# Mutating a nanobody against a CheW-like domain

The target is a bacterial protein containing a CheW-like domain, a fold known from chemotaxis signaling. The site spans hydrophobic strands, a neighboring loop and an acidic C-terminal tail. Every structure and binding outcome here is a computed prediction, not an assay result.

Target: MANNISVVEDGKKQFIVVKIGSEQYGIDISYVDNIVRMQKITRVPKAQTYFKGIINLRGEIVPVMSIRTRMDLEPDVFTDVTRIIILKLEEHGVLGLIVDEVKEVVTLGPDEIDKVAYDARNSKSNFINGVGKHGEELISLFDTNSIIDESESV

Starting nanobody: QVQLQESGGGLEQPGGSLRLSCATSGVDLDDVFMGWYRQAPGKQRELVATFAEDTPVIYADFVEGRFTISRDNAKNTVYLQMNGLRPEDTAVYYCHALLISPRRVSWNEYWGQGTQVTVSS

Backbone model:
Amino acid sequence: MANNISVVEDGKKQFIVVKIGSEQYGIDISYVDNIVRMQKITRVPKAQTYFKGIINLRGEIVPVMSIRTRMDLEPDVFTDVTRIIILKLEEHGVLGLIVDEVKEVVTLGPDEIDKVAYDARNSKSNFINGVGKHGEELISLFDTNSIIDESESV
Amino acid sequence: QVQLQESGGGLEQPGGSLRLSCATSGVDLDDVFMGWYRQAPGKQRELVATFAEDTPVIYADFVEGRFTISRDNAKNTVYLQMNGLRPEDTAVYYCHALLISPRRVSWNEYWGQGTQVTVSS
Repeated sequence: MANNISVVEDGKKQFIVVKIGSEQYGIDISYVDNIVRMQKITRVPKAQTYFKGIINLRGEIVPVMSIRTRMDLEPDVFTDVTRIIILKLEEHGVLGLIVDEVKEVVTLGPDEIDKVAYDARNSKSNFINGVGKHGEELISLFDTNSIIDESESV
Repeated sequence: QVQLQESGGGLEQPGGSLRLSCATSGVDLDDVFMGWYRQAPGKQRELVATFAEDTPVIYADFVEGRFTISRDNAKNTVYLQMNGLRPEDTAVYYCHALLISPRRVSWNEYWGQGTQVTVSS
């Protein structure tokens, strides 16, 4: 009999809850390949400031991005709980995303997720496609593909 | 379009030397991490060495000072000088480029076709 323990039930999604600044965000676990500790980052020449550099992850060089800088938040404050989430993005490959802390994994059904429309007046809405309800807490749900923006930066 | 072409592989004795070359086109060597990976049969591909302009070279621990990566920007060519070869160095060696866009939130990786290095036991 095939192992069925990893299958999410109908309509439910799993999210890794992370802390970024003072807020909590949910990252769809289907994009997450691994979570690693901070390590030495080698600068990337000529890259945008939110690209902190590259790391050597078990013999593979992986670009690393600061989500705080990408979202125009306060500068990074690295601590012993800072983590790099390794994302697998379909057409772009593997990206390390620096988050302030990894909290837990939650499972949310459709009734626990409210969709959020894009609002040009709120720059943070560019990265969020929903709000999850987990107990009495609200969790901003990350639109993982929105991290990638092939438009030119000014 | 970016193209990477390796050459210089072959058969060598333990303790011998080889120099691998990677001819590049469609990329400015000043804008990318250029490097070498290797893949032995039944194993995952692993970094050997990489660097970009004004960055320190990143060498894998197994290199142990035996290999040296370099570039000749006038020839658009990256080299891997391999000294003190061991049977464990037997693998297909791939040229690799990582381009992180200066203007967009994007990056691309490019791979050569590979060149076989065989070190007899």

Numbering is sequential along each chain, not an antibody scheme. Each mutant is built on and compared with the baseline, the best design so far.

## D30Y, D54E, T55I and L98V

The binder's Asp30 and Asp54 make no lasting contact, Thr55 skims target Thr42, Arg43 and Pro45, and Leu98 rests against target Ile61. Together the mutations are predicted to weaken binding greatly, and no reliable pose emerges. Shortening Leu98 may remove useful packing, though any of the four could be responsible.

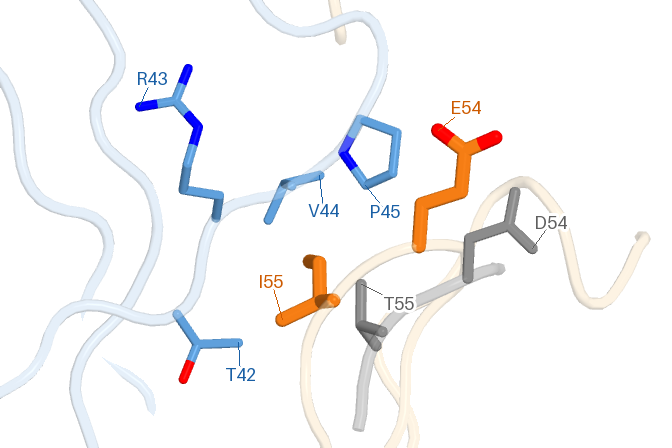
T55I and D54E near target Thr42, Arg43, Val44 and Pro45, with old side chains gray, new ones orange and target residues blue. The close-ups each come from a single predicted structure, whose polar contacts are dashed; a bond that most other predictions lack is treated as absent in the text.

## T50Y

Thr50 in the binder's CDR2 also touches target Ile61. The calculation disfavors tyrosine here and cannot place the mutant with confidence. A large ring probably fits poorly where a small side chain meets the strand.

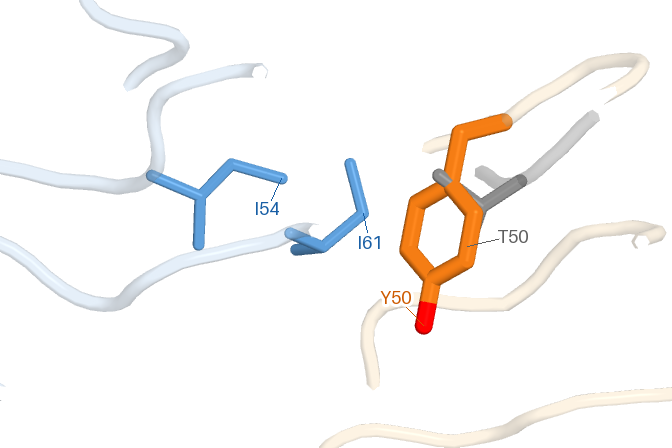
T50Y beside target Ile54 and Ile61.

## E53V, P102R, R103T and E109H

On the binder, Glu53 brushes target Pro45, Pro102 has a backbone hydrogen bond to target Gln48, and Arg103 grazes Gln48 and Ser153. Glu109 sits near the target's like-charged Glu60. This mutant is predicted to strengthen binding and becomes the baseline.

Val53 now nestles against Pro45. Arg102 keeps the Gln48 bond and leans on target Lys46 despite their shared charge, while Thr103 and His109 make only glancing contacts. Binder Val105 loses a backbone bond to target Asp149. Better hydrophobic packing and relief of the acid–acid repulsion plausibly help, but neither is tested separately.

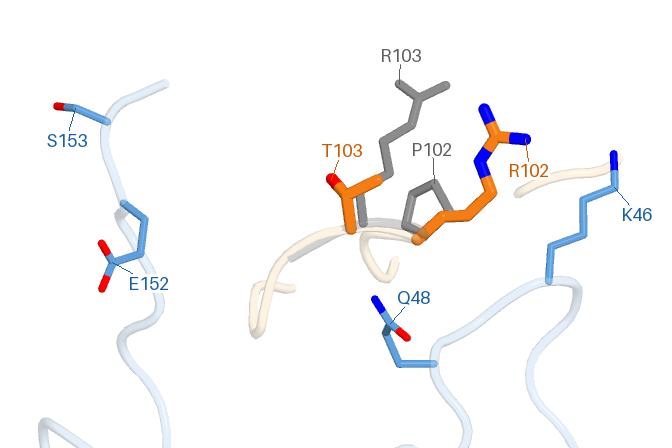
P102R and R103T with target Lys46, Gln48, Glu152 and Ser153.

## F33M and T50V

Binder Phe33 covers target Thr42, Val44 and Ile54, while Thr50 meets Ile61. The pair scores far below the baseline, with no dependable pose. Flexible methionine may cover the patch less well, or the loss of threonine's hydroxyl may matter.

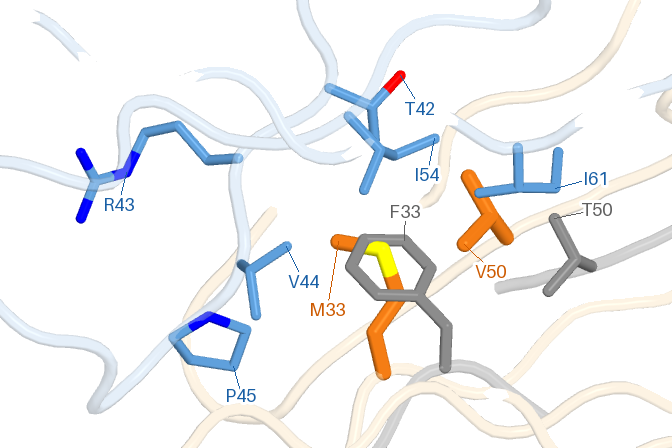
F33M and T50V facing target Thr42, Val44, Ile54 and Ile61.

## L99R and S101Y

In CDR3, Leu99 has no persistent target contact, and Ser101 just reaches target Ala47 and Gln48. The calculation favors this mutant, so both mutations are carried forward.

Arg99 stays clear of the target and Tyr101 only skims Gln48, but their neighbors shift. Binder Thr103 gains backbone hydrogen bonds with target Ser153, and Arg104 gains one to Gln48. The binder loses Asp31's salt bridge to Lys46 and Val105's contact with Ile148. The benefit may be indirect, through the shape of CDR3.

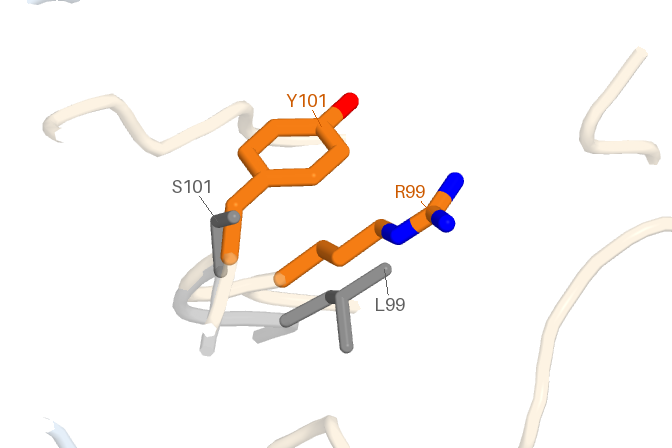
S101Y and L99R, with no target residue near enough to draw.

## F33R and T103I

Binder Phe33 lies over target Thr42, Val44 and Ile54, and Thr103 bonds to Ser153. By the model, this mutant is much less likely to bind, and its placement is uncertain. Burying arginine's charge on a largely nonpolar patch is a likely cost, though Ile103 may contribute.

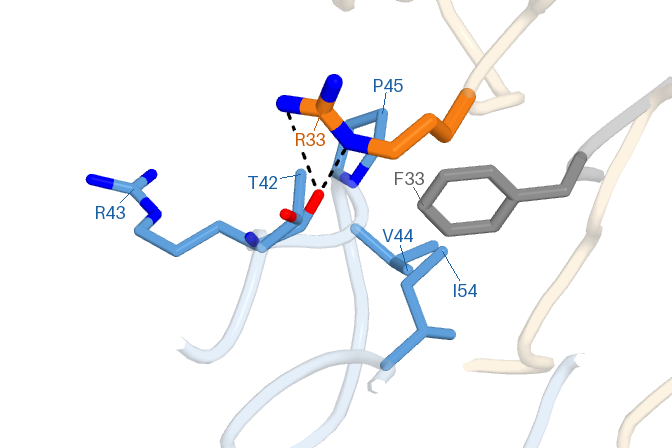
F33R against target Thr42, Val44, Pro45 and Ile54.

## M34I

Met34 in the binder's CDR1 has no stable contact with the target. Isoleucine scores above the baseline and is kept. It makes no steady contact either, so the interface does not explain the gain. This position usually faces a nanobody's core, where it could influence how Phe33 is presented.

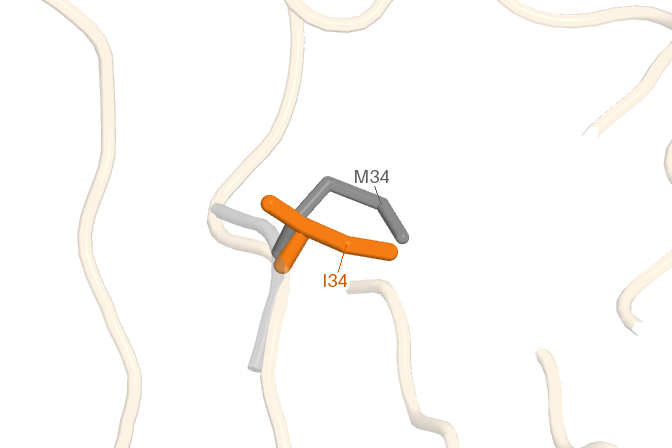
M34I, with no target residue within drawing range.

## L98Y and S106T

Binder Leu98 contacts target Ile61, and Ser106 hydrogen-bonds to target His92 and Glu150. The mutant is strongly disfavored by the calculation, which finds no convincing pose. Both mutations add bulk, so crowding is a possible cause.

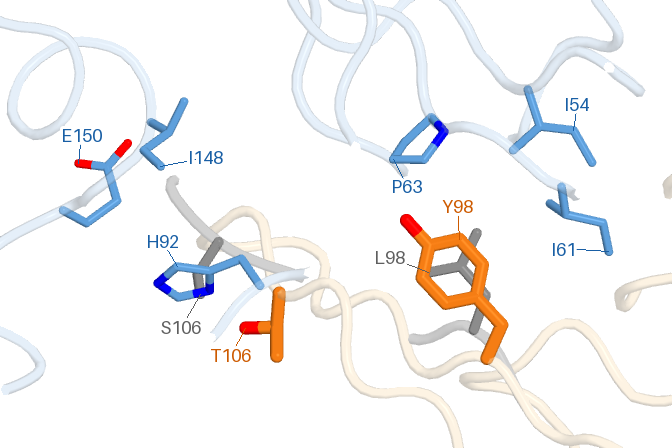
S106T and L98Y among target Ile61, Pro63, His92 and Glu150.

## V105F and H109R

The binder's Val105 sits against target Tyr50, Arg70 and Asp149, with its backbone bond to Asp149 present again in this baseline. His109 lightly touches target Ile61 and His92. These mutations are predicted to weaken binding.

Phe105 reaches target Tyr50, Phe51, Met65, Leu95 and Ile148, while Arg109 forms a salt bridge with Glu60 and a hydrogen bond to Ile61's backbone. However, the backbone bonds to Asp149 and Ser153 disappear, as does binder Ala52's contact with Pro45. The attractive new contacts seem to come at the expense of the grip on the tail.

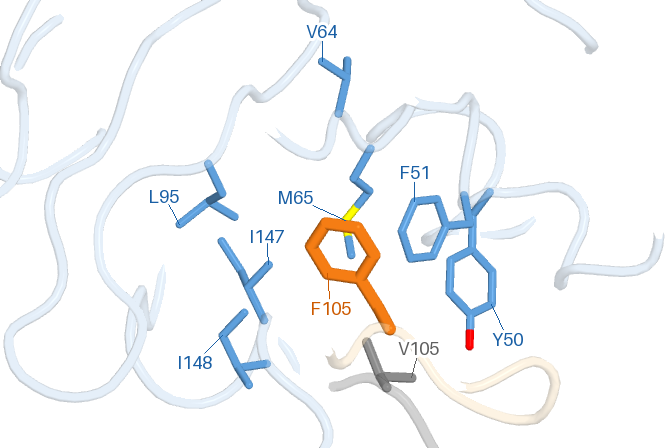
V105F with target Tyr50, Phe51, Met65, Leu95 and Ile148.

## I100R

Binder Ile100 tucks against target Val44 and Phe51. Arginine makes binding far less likely by the model, and no trustworthy pose remains. These hydrophobic partners offer nothing to balance a charge, which probably explains the drop.

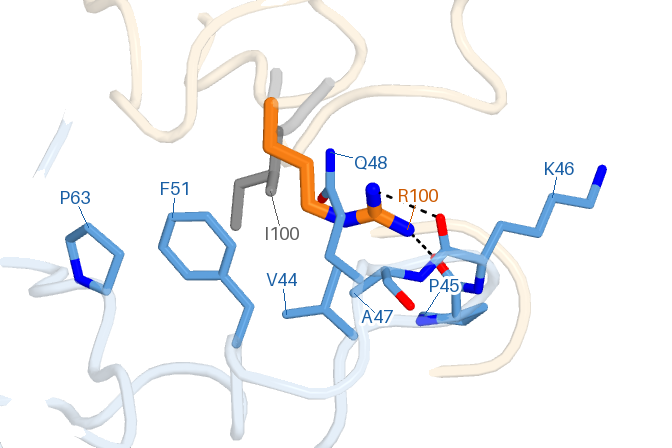
I100R near target Val44, Ala47, Phe51 and Pro63.

## L98I

This mutation rearranges the branching of binder Leu98, which touches target Ile61. It scores far below the baseline, and the complex cannot be modeled confidently. With size and hydrophobicity essentially unchanged, shape appears to be what matters.

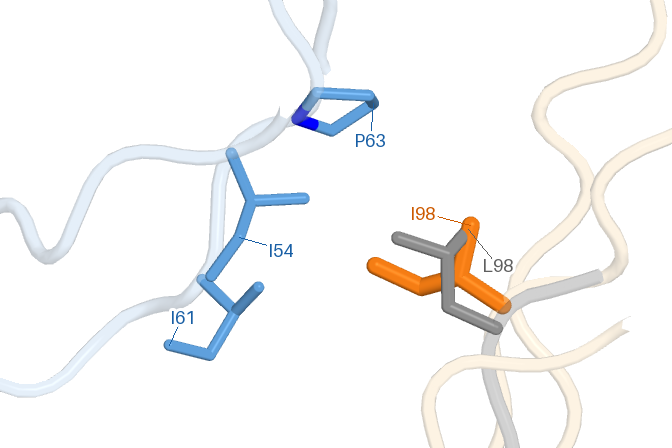
L98I beside target Ile54, Ile61 and Pro63.

## L98Y

Tyrosine now replaces binder Leu98, next to target Ile61, with no accompanying mutation. Predicted binding weakens sharply, again without a credible pose. L98Y is thus enough for a large loss without S106T, which suggests a space closely matched to leucine.

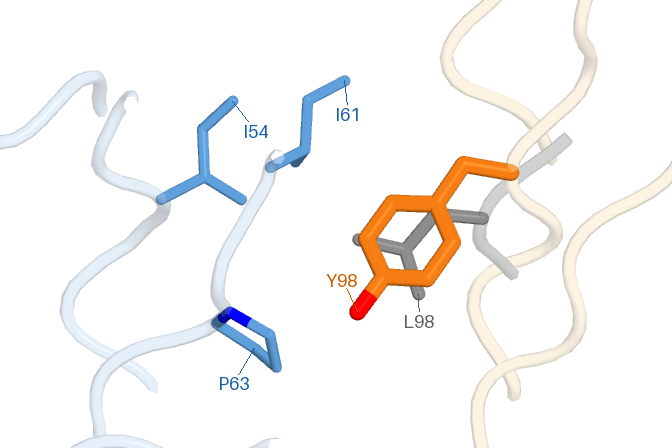
L98Y alongside target Ile54, Ile61 and Pro63.

## F33I and T55Q

Binder Phe33 spans target Thr42, Val44 and Ile54, while Thr55 sits at the edge of Thr42, Arg43 and Pro45. The mutant scores about level with the baseline, which stays in place.

Ile33 keeps Val44 and Ile54 but gives up Thr42, and Gln55 settles against Arg43 and Pro45. Binder Leu98 picks up Pro63, while Ala52 loses Pro45, Ile58 loses Ile54 and Arg102 loses its Gln48 bond. Gains and losses may cancel. At least alongside Gln55, position 33 need not be aromatic.

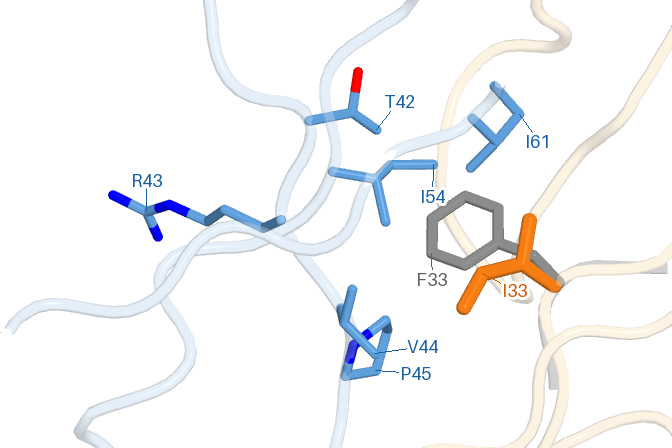
F33I with target Thr42, Val44, Ile54 and Ile61.

## V53D, R102P, T103R and V105F

The binder's Val53 touches target Pro45, Arg102 engages Lys46 and Gln48, Thr103 bonds to Ser153, and Val105 meets Tyr50, Arg70 and Asp149. The calculation heavily disfavors this set and yields no firm pose. It undoes two earlier mutations, makes a hydrophobic contact acidic and enlarges position 105, so no single cause stands out.

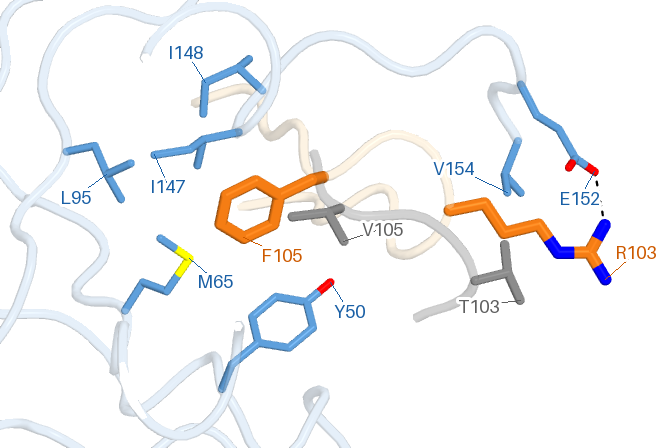
V105F and T103R near target Tyr50, Met65, Ile148 and Glu152.

## F33Y, Y101R, T103I and R104P

Binder Phe33 covers the target's Val44 patch, Tyr101 grazes Gln48, and Thr103 bonds to Ser153. Arg104 has a backbone bond to Gln48 and salt bridges to target Glu150 and Glu152. A large loss of binding is predicted, with the pose unresolved. Proline cannot make those salt bridges and restricts the backbone, making it one suspect among the four.

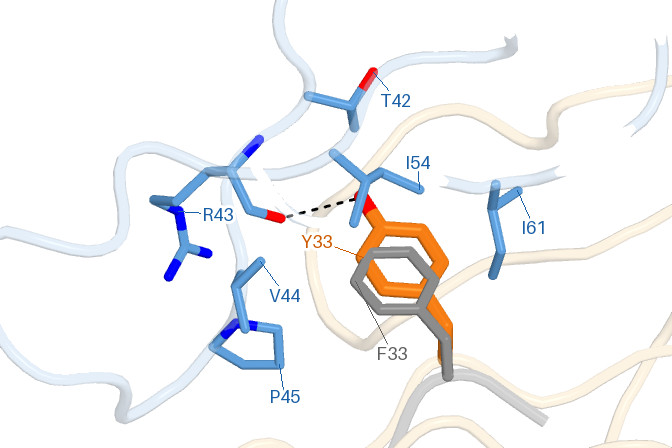
F33Y next to target Thr42, Val44, Pro45 and Ile54.

## F33M, L98Q, R104H and V105M

Binder Phe33 and Leu98 contact the target's Val44 patch and Ile61, respectively, while Arg104 and Val105 hold its tail. This mutant falls far below the baseline in the calculation and has no reliable placement. Polar glutamine beside Ile61 and a mostly uncharged histidine beside the glutamates could both hurt.

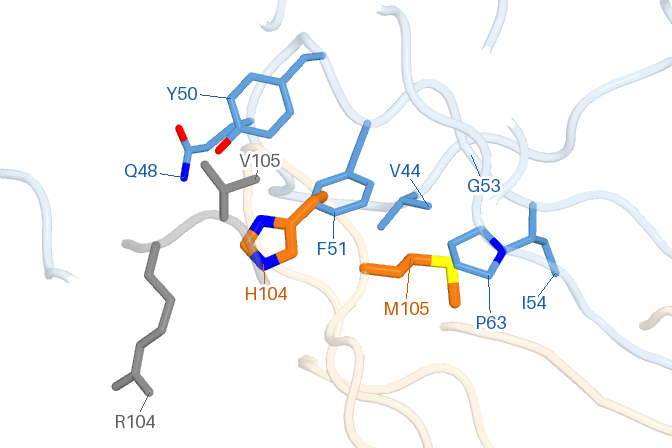
R104H and V105M, with the mutant laid onto the baseline's pose, near target Val44, Gln48, Tyr50 and Phe51.

## D31L, I100M, R104V and W107F

Binder Asp31 brushes target Lys46, Ile100 meets Val44 and Phe51, and Arg104 pairs with Glu150 and Glu152. Trp107 nests among target Phe51, Pro63, Leu89, His92, Leu95 and Ile148, hydrogen-bonding to His92's backbone.

The model rates binding much less likely and offers no secure pose. Phenylalanine lacks tryptophan's breadth and hydrogen bond donor, and valine lacks arginine's charge, but their separate effects are unknown.

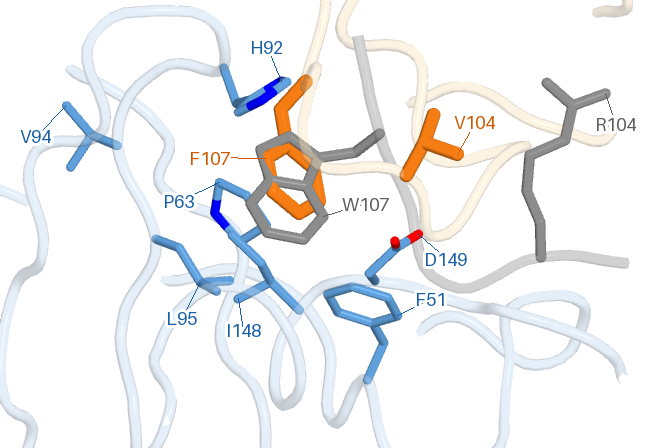
W107F and R104V with target Phe51, Pro63, His92, Leu95 and Asp149.

## I100L and V105R

Binder Ile100 rests against target Val44 and Phe51, and Val105 against Tyr50, Arg70 and Asp149. The pair is predicted to weaken binding substantially.

Leu100 adds contacts with Ala47 and Pro63 and a backbone bond with Gln48. Arg105, however, only skims Asp149, Glu150 and Glu152, losing valine's packing and backbone bond. Other contacts shuffle, with binder Trp107 gaining a bond to Ile148 and His96 leaving Ile61. The lost anchor at 105 is the likelier cause, though it is not isolated.

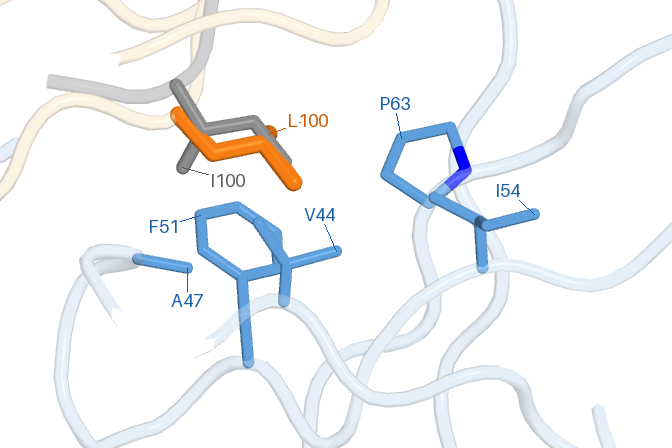
I100L among target Val44, Ala47, Phe51, Ile54 and Pro63.

## What the target wants

The best design carries M34I, E53V, L99R, S101Y, P102R, R103T and E109H. It scores far above the starting nanobody, with moderate confidence in its predicted interface.

Final nanobody: QVQLQESGGGLEQPGGSLRLSCATSGVDLDDVFIGWYRQAPGKQRELVATFAVDTPVIYADFVEGRFTISRDNAKNTVYLQMNGLRPEDTAVYYCHALRIYRTRVSWNHYWGQGTQVTVSS

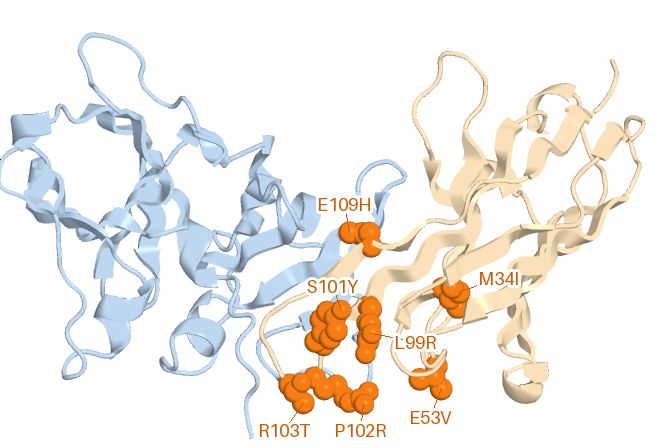
The final complex, with the target pale blue, the binder pale orange and side chains that differ from the start as orange spheres.

The predictions favor a closely fitted hydrophobic center. Target Ile61 is surrounded by binder Leu47, Thr50, His96 and Leu98, with a small residue preferred at 50 and leucine at 98. The target's Val44, Pro45, Phe51 and Ile54 suit nonpolar partners at binder positions 33, 53, 58 and 100, and Trp107 fills the pocket beside target Leu95.

At the tail, the favored arrangement has backbone bonds from binder Thr103 and a compact Val105, hydrogen bonds from Ser106, and a positive Arg104 facing target Glu150 and Glu152. Residues with little or no contact, at binder positions 34, 99 and 101, are also worth varying.

The calculations argue against charge in the hydrophobic patches, reshaping Leu98, enlarging positions 50 or 105 and, more tentatively, placing an acid near target Glu60. Extra contacts are a poor trade when they cost the backbone bonds to the target's tail.